The target is an ImmA/IrrE family metallo-endopeptidase from the Terrabacteria group. Its site comprises two exposed strand edges, one near the N-terminus, together with the neighbouring loops and helices.

Target sequence: MPMCRLYGKSRPRGRPYRRRESPLVLKTDAYYRDLAADALRQAGILEPPVDMRVVADTIGVPVRPVRLAGFFSGMLVSEEGMPVMVVNATRDELHQRSTLAHMIGHVVIMLAEEGATYPRNVADHRPADVVGAELVLPEFMVADEARKWFNDYRYLARLFAVTEGEMMEKMKGLGLIKDRGIHWDY

The starting design is a 69-residue minibinder: VLFKLEIDDIAIEIEELDDGGVEIKVFDDDEEIYSAESEDPLEDLEATLNEDGSVDLKVNNINFIFFFQ

The binder's first strand pairs with the target backbone between Met3 and Lys9, while its last strand runs along target Phe71 to Glu80. Below, residues belong to the binder unless assigned to the target, and each mutant is compared with the parent sequence, meaning the best design so far. All structures and outcomes are computed predictions, and none has been measured.

## Mutant 1: F64D

With F64D, the binder is predicted to end up binding far worse. Phe64, on the last strand, rests against target Val77, and with aspartate there the model finds no reliable binding mode. A charge is probably a poor substitute at this hydrophobic contact.

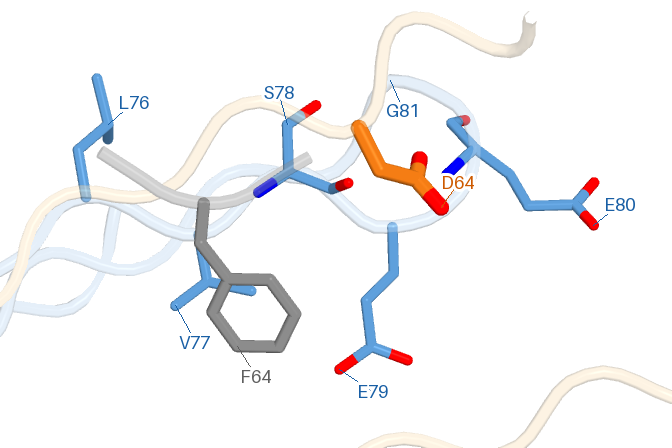
F64D overlaid on the parent's pose near target Val77 and Glu79, with the old side chain gray, the new one orange and target residues blue. The close-ups each come from a single predicted structure, whose polar contacts are dashed; only those that persist from model to model count as bonds in the text.

## Mutant 2: E46W+I62S

In the prediction, E46W+I62S seems to hurt binding badly. Glu46 only grazes target Arg18, whereas Ile62 lies against target Glu79. The mutant cannot be placed with confidence. I suspect the loss of hydrophobic bulk from the last strand, but either mutation could be responsible.

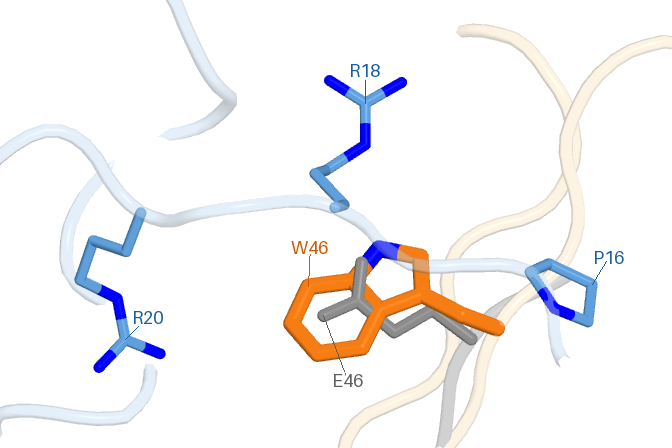
E46W overlaid on the parent's pose, near target Pro16, Arg18 and Arg20.

## Mutant 3: F66I

By the model's reckoning, F66I makes a much weaker binder than the parent sequence. Phe66 sits against target Phe72 and Met75, and the isoleucine version has no convincing docked position. Hydrophobicity alone seems insufficient here, so the ring's size or flat shape probably matters.

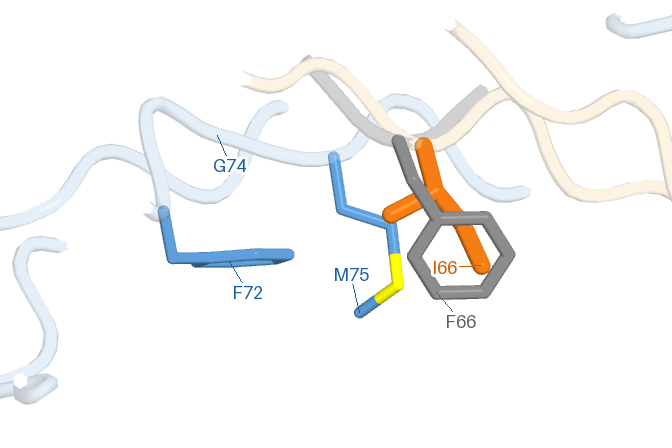
F66I beside target Phe72, Gly74 and Met75.

## Mutant 4: V26I+I33V

Carrying V26I+I33V, the binder is expected to be far weaker. Ile26 packs against target Met75, which valine hardly reaches, and Val33 keeps the contact with target Leu68. Elsewhere Glu46 gains target Tyr17, but Leu49 leaves target Pro2 and Asn61 loses its backbone hydrogen bond to target Glu80. These small substitutions may shift how the whole binder sits.

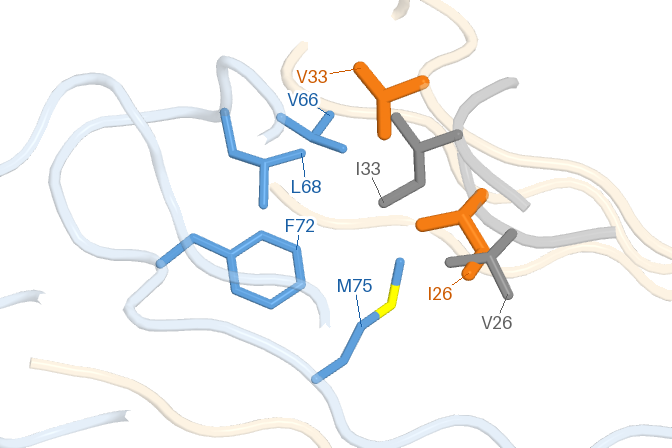
V26I+I33V with target Val66, Leu68, Phe72 and Met75.

## Mutant 5: F3T+E51D

The F3T+E51D mutant, set against the parent sequence, is a stronger binder in the model, and both mutations are carried forward. On the first strand, Thr3 retains phenylalanine's contact with target Leu6 but gives up target Pro12. Loop residue 51 just brushes target Met1 either way. Threonine suits strands, but the contacts do not explain the gain.

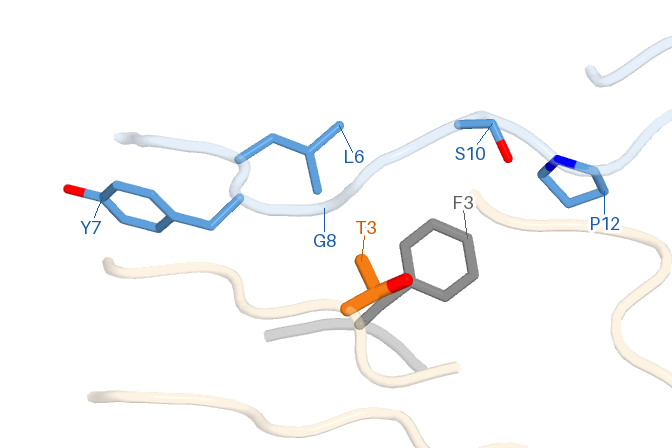
F3T near target Leu6, Tyr7 and Pro12.

## Mutant 6: A47T

As for A47T, predicted binding improves, and the mutation joins the parent sequence. Neither alanine nor threonine at this fifth-strand position makes a lasting target contact, although Thr3 gains a hydrogen bond to the backbone of target Lys9. The effect is presumably indirect, perhaps through a β-branched residue steadying the sheet.

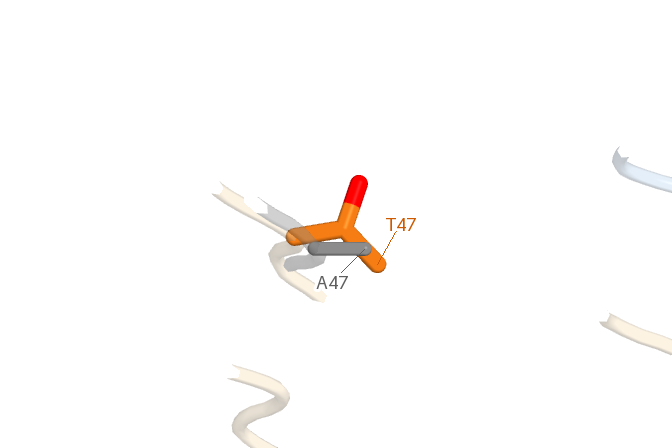
A47T, with no target residue close enough to draw.

## Mutant 7: V26Y+E46L

V26Y+E46L appears to damage modelled binding severely. In the parent, Val26 skims target Met75 and Glu46 has no persistent partner, yet the mutant yields no trustworthy complex. Tyrosine may be too large for its place on the third strand, though its effect cannot be separated from the leucine's.

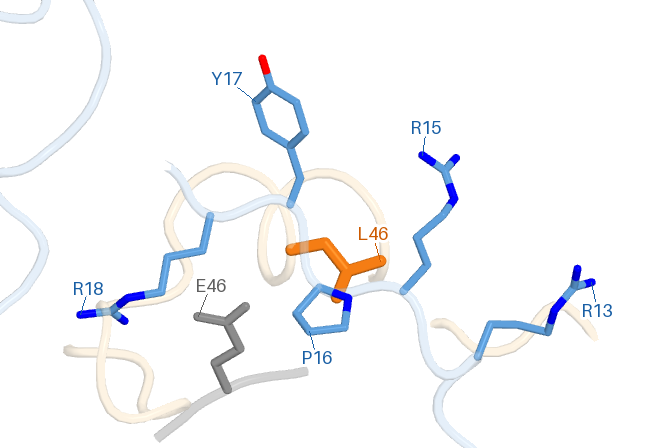
E46L overlaid on the parent's pose, near target Arg15, Tyr17 and Arg18.

## Mutant 8: L5F+D28E

The model rates L5F+D28E a weaker binder than the parent sequence. Glu28 preserves aspartate's contacts with target Leu68 and Ala69. Phe5 leans on target Leu6, where leucine only grazes target Arg5. However, Thr3, Glu6 and Asp8 each lose a hydrogen bond to the target backbone, suggesting that the first strand's pairing is disturbed.

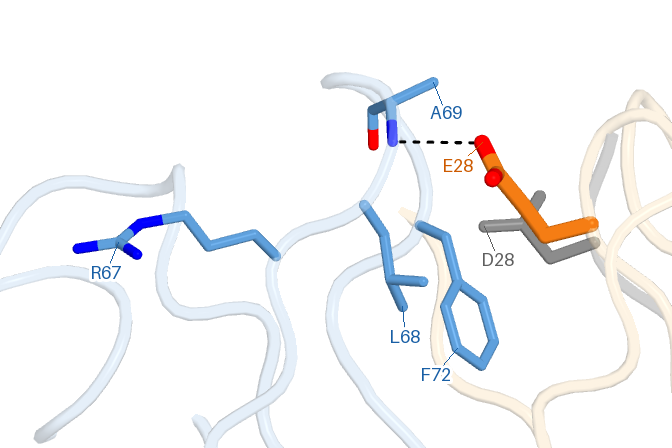
D28E beside target Leu68, Ala69 and Phe72.

## Mutant 9: G53A

With G53A, the binder's predicted strength is essentially unchanged, so glycine stays. Gly53 scarcely reaches target Pro2, while alanine meets target Met1 and the neighbouring Asp52 gains a hydrogen bond to target His125. Added contacts need not bring an advantage.

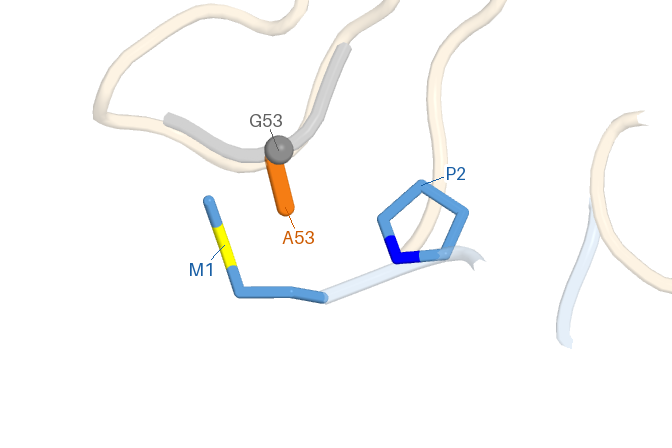
G53A beside target Met1 and Pro2.

## Mutant 10: F67H+F68M

Compared with the parent sequence, F67H+F68M is computed to bind much more weakly. His67 keeps the backbone bonds to target Ser73 and Gly74, but loses phenylalanine's packing with target Met75, His102 and His106. Met68 holds target Phe72 and lets go of target Pro2, as does Ile7. Strand pairing apparently cannot make up for the thinner side-chain packing.

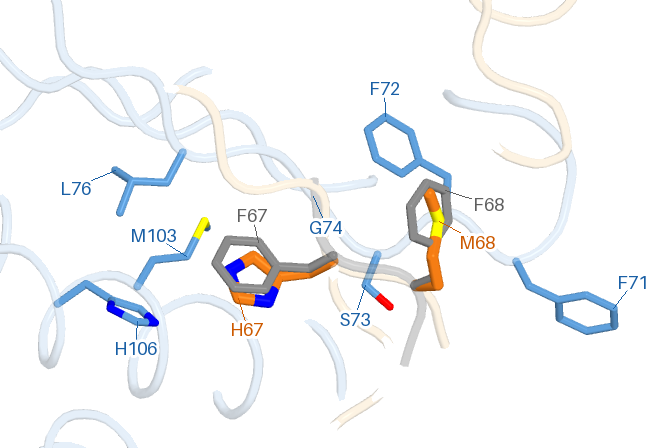
F67H+F68M among target Phe72, Gly74, Met103 and His106.

## Mutant 11: D28N+F67L

With D28N+F67L, the modelled binder ends up binding about as well as before, and neither mutation is kept. Asn28 still hydrogen-bonds to the backbone of target Ala69. Leu67 touches fewer residues than phenylalanine, but retains the strand pairing and the packing with target His102 and Met103. An aromatic ring therefore seems dispensable at 67.

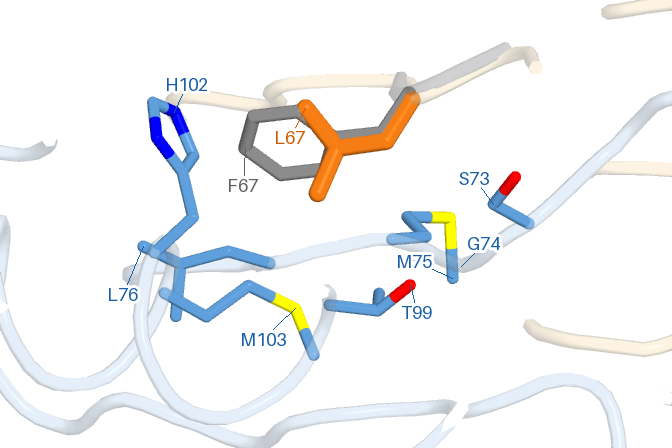
F67L near target Gly74, His102 and Met103.

## Mutant 12: I10F+F68L

I10F+F68L looks very harmful to predicted binding. Phe10, on the second strand, adds target Phe71 to its position's contact with target Phe72, while Leu68 trades target Pro2 for Phe71. Asp8 also loses its hold on target Pro2 and Met3. Repacking around the target's two rings may come at the expense of its N-terminus.

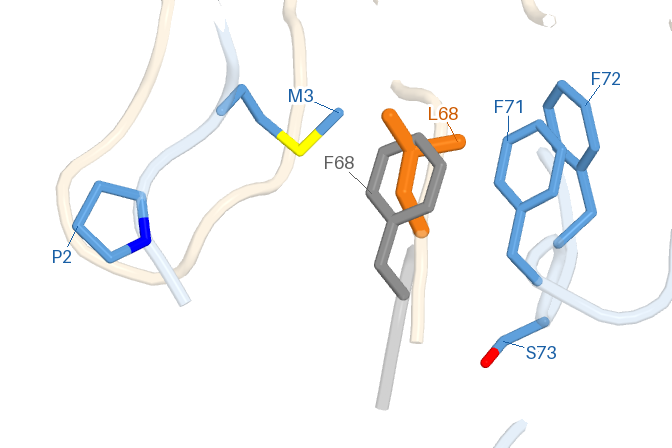
F68L with target Pro2, Phe71 and Phe72.

## Mutant 13: D28L+F67M

By the model's estimate, D28L+F67M is weaker than the parent sequence. Met67 keeps the backbone bonds and still reaches target His102 and Met103. Leu28 packs among target Val66, Leu68 and Phe72 but forfeits the hydrogen bond to target Ala69, and Ile33 loses target Leu68 and Phe72. Leucine may be competing with Ile33 for one patch, though methionine could also contribute.

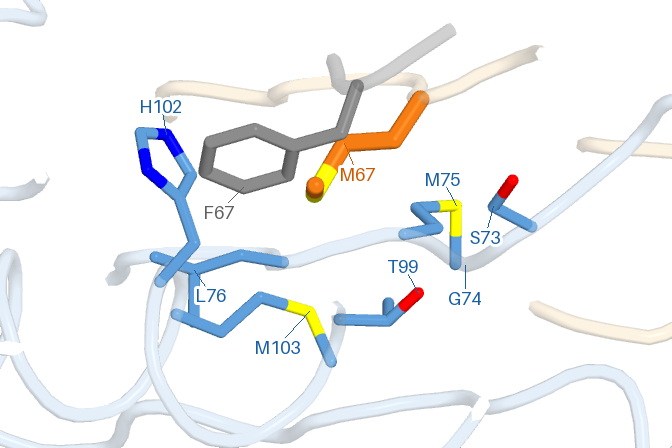
F67M near target Thr99, His102 and Met103.

## Mutant 14: I10Q+T48Y

Carrying I10Q+T48Y, the binder is predicted to be far weaker, and no dependable pose emerges. In the parent, Ile10 contacts target Phe72 and Thr48 has no stable partner. A polar amide may suit that aromatic surface poorly, or the bulky tyrosine may interfere.

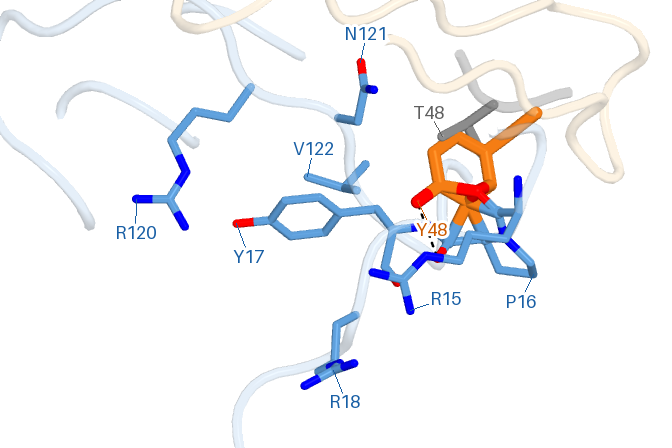
T48Y near target Tyr17, Arg120 and Val122.

## Mutant 15: I10V+Q69D

Set against the parent sequence, I10V+Q69D is a stronger predicted binder, and both mutations are adopted. Val10 maintains the contact with target Phe72. The C-terminal Gln69 offers only a backbone hydrogen bond to target Ser73. Asp69 adds a salt bridge to target Arg91, hydrogen bonds to target Ser73 and His95, and a backbone bond to target Phe71. This polar network is a plausible source of the gain, but valine may share the credit.

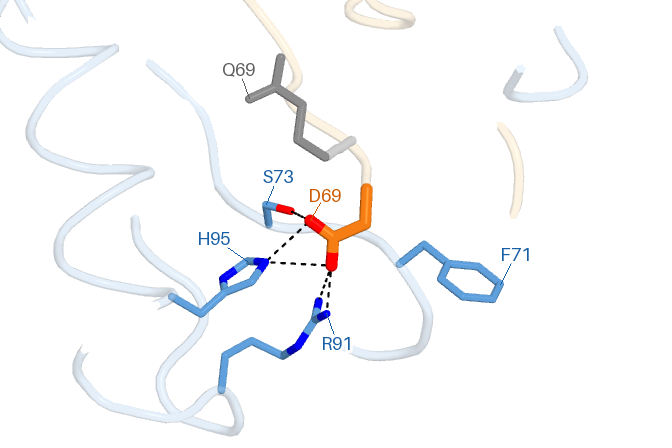
Q69D with target Phe71, Ser73, Arg91 and His95.

## Mutant 16: I33Y+F68T

As for I33Y+F68T, computed binding gets worse. On the fourth strand, Tyr33 exchanges target Phe72 for target Met75 and Val86. Thr68 makes only glancing contacts where phenylalanine packs with target Pro2, Phe71 and Phe72. The first strand also loses contacts with target Leu6 and Tyr7, so the cost may be spread across the interface.

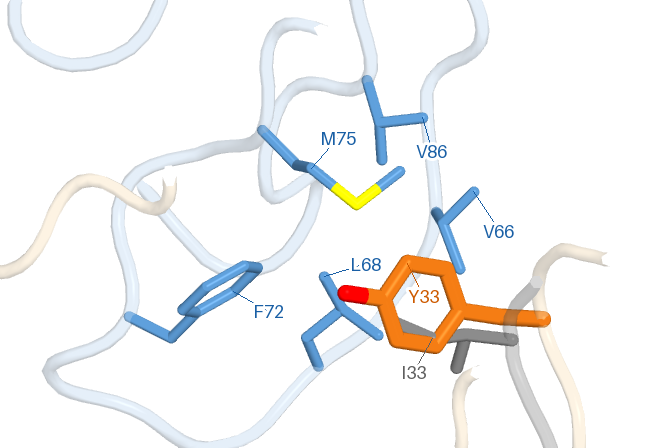
I33Y among target Val66, Leu68, Phe72, Met75 and Val86.

## Mutant 17: D9L+D28N

D9L+D28N seems not to matter for predicted binding, and the parent sequence stands. Loop residue 9 moves from target Ala69 to target Phe71, while Asn28 reproduces aspartate's contacts. The charge at 28 again looks unnecessary.

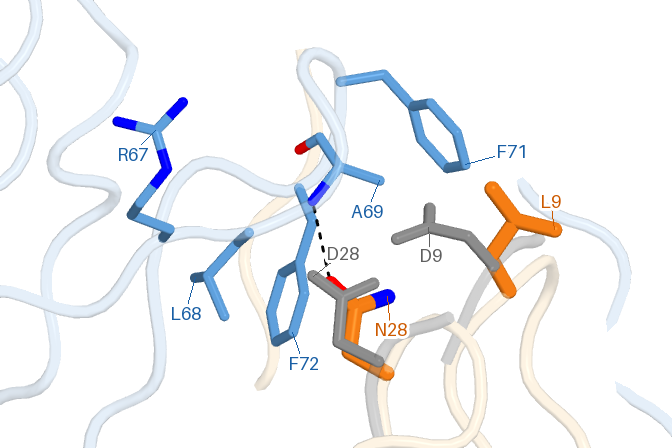
D9L+D28N near target Leu68, Ala69, Phe71 and Phe72.

## Mutant 18: N63D+D69N

The model judges N63D+D69N about as good a binder as the parent sequence, which is retained. Asp63 preserves the backbone bond to target Ser78 and adds contact with target Tyr118. Asn69 loses the salt bridge and the contacts with target His95, but its backbone bonds to target Phe71, Ser73 and Arg91. Unless Asp63 compensates, the salt bridge is probably not essential.

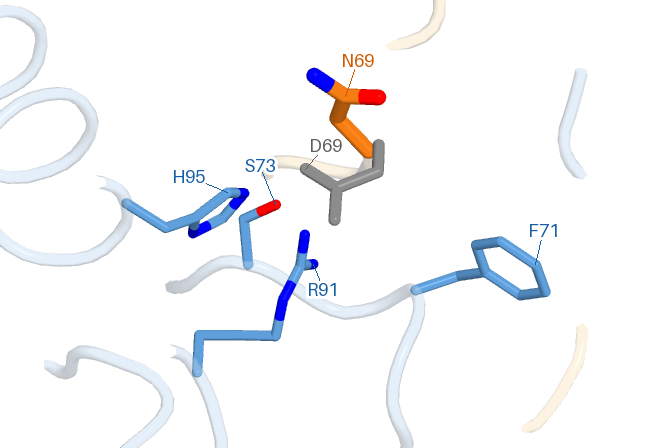
D69N with target Phe71, Ser73, Arg91 and His95.

## The best design and what the target favors

The best design is mutant 15, which carries F3T+I10V+A47T+E51D+Q69D. It has a confidently modelled interface and is predicted to bind far better than the starting design.

Final sequence: VLTKLEIDDVAIEIEELDDGGVEIKVFDDDEEIYSAESEDPLEDLETTLNDDGSVDLKVNNINFIFFFD

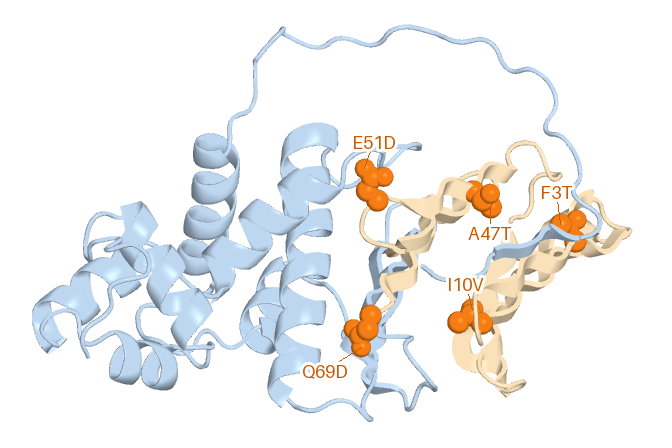
The final complex, with the target pale blue, the binder pale orange and side chains that differ from the start as orange spheres.

The predictions favor a binder that pairs with both target strand edges, through binder residues 4 to 8 and 63 to 69, and backs that pairing with hydrophobic side chains. The clearest cases are Phe64 against target Val77 and Phe66 against target Phe72 and Met75.

Paired mutations give less certain support for phenylalanine at 68, phenylalanine or leucine at 67, and a compact aliphatic residue at 10. Aspartate or asparagine suits both position 28, beside target Ala69, and position 69, beside target Ser73 and Arg91.

The changes to avoid are aspartate at 64 and loss of the ring at 66, and probably also a small polar residue at 62, extra bulk at 26 or replacement of Phe68. Above all, new local packing tends not to pay in these models when backbone pairing is lost elsewhere.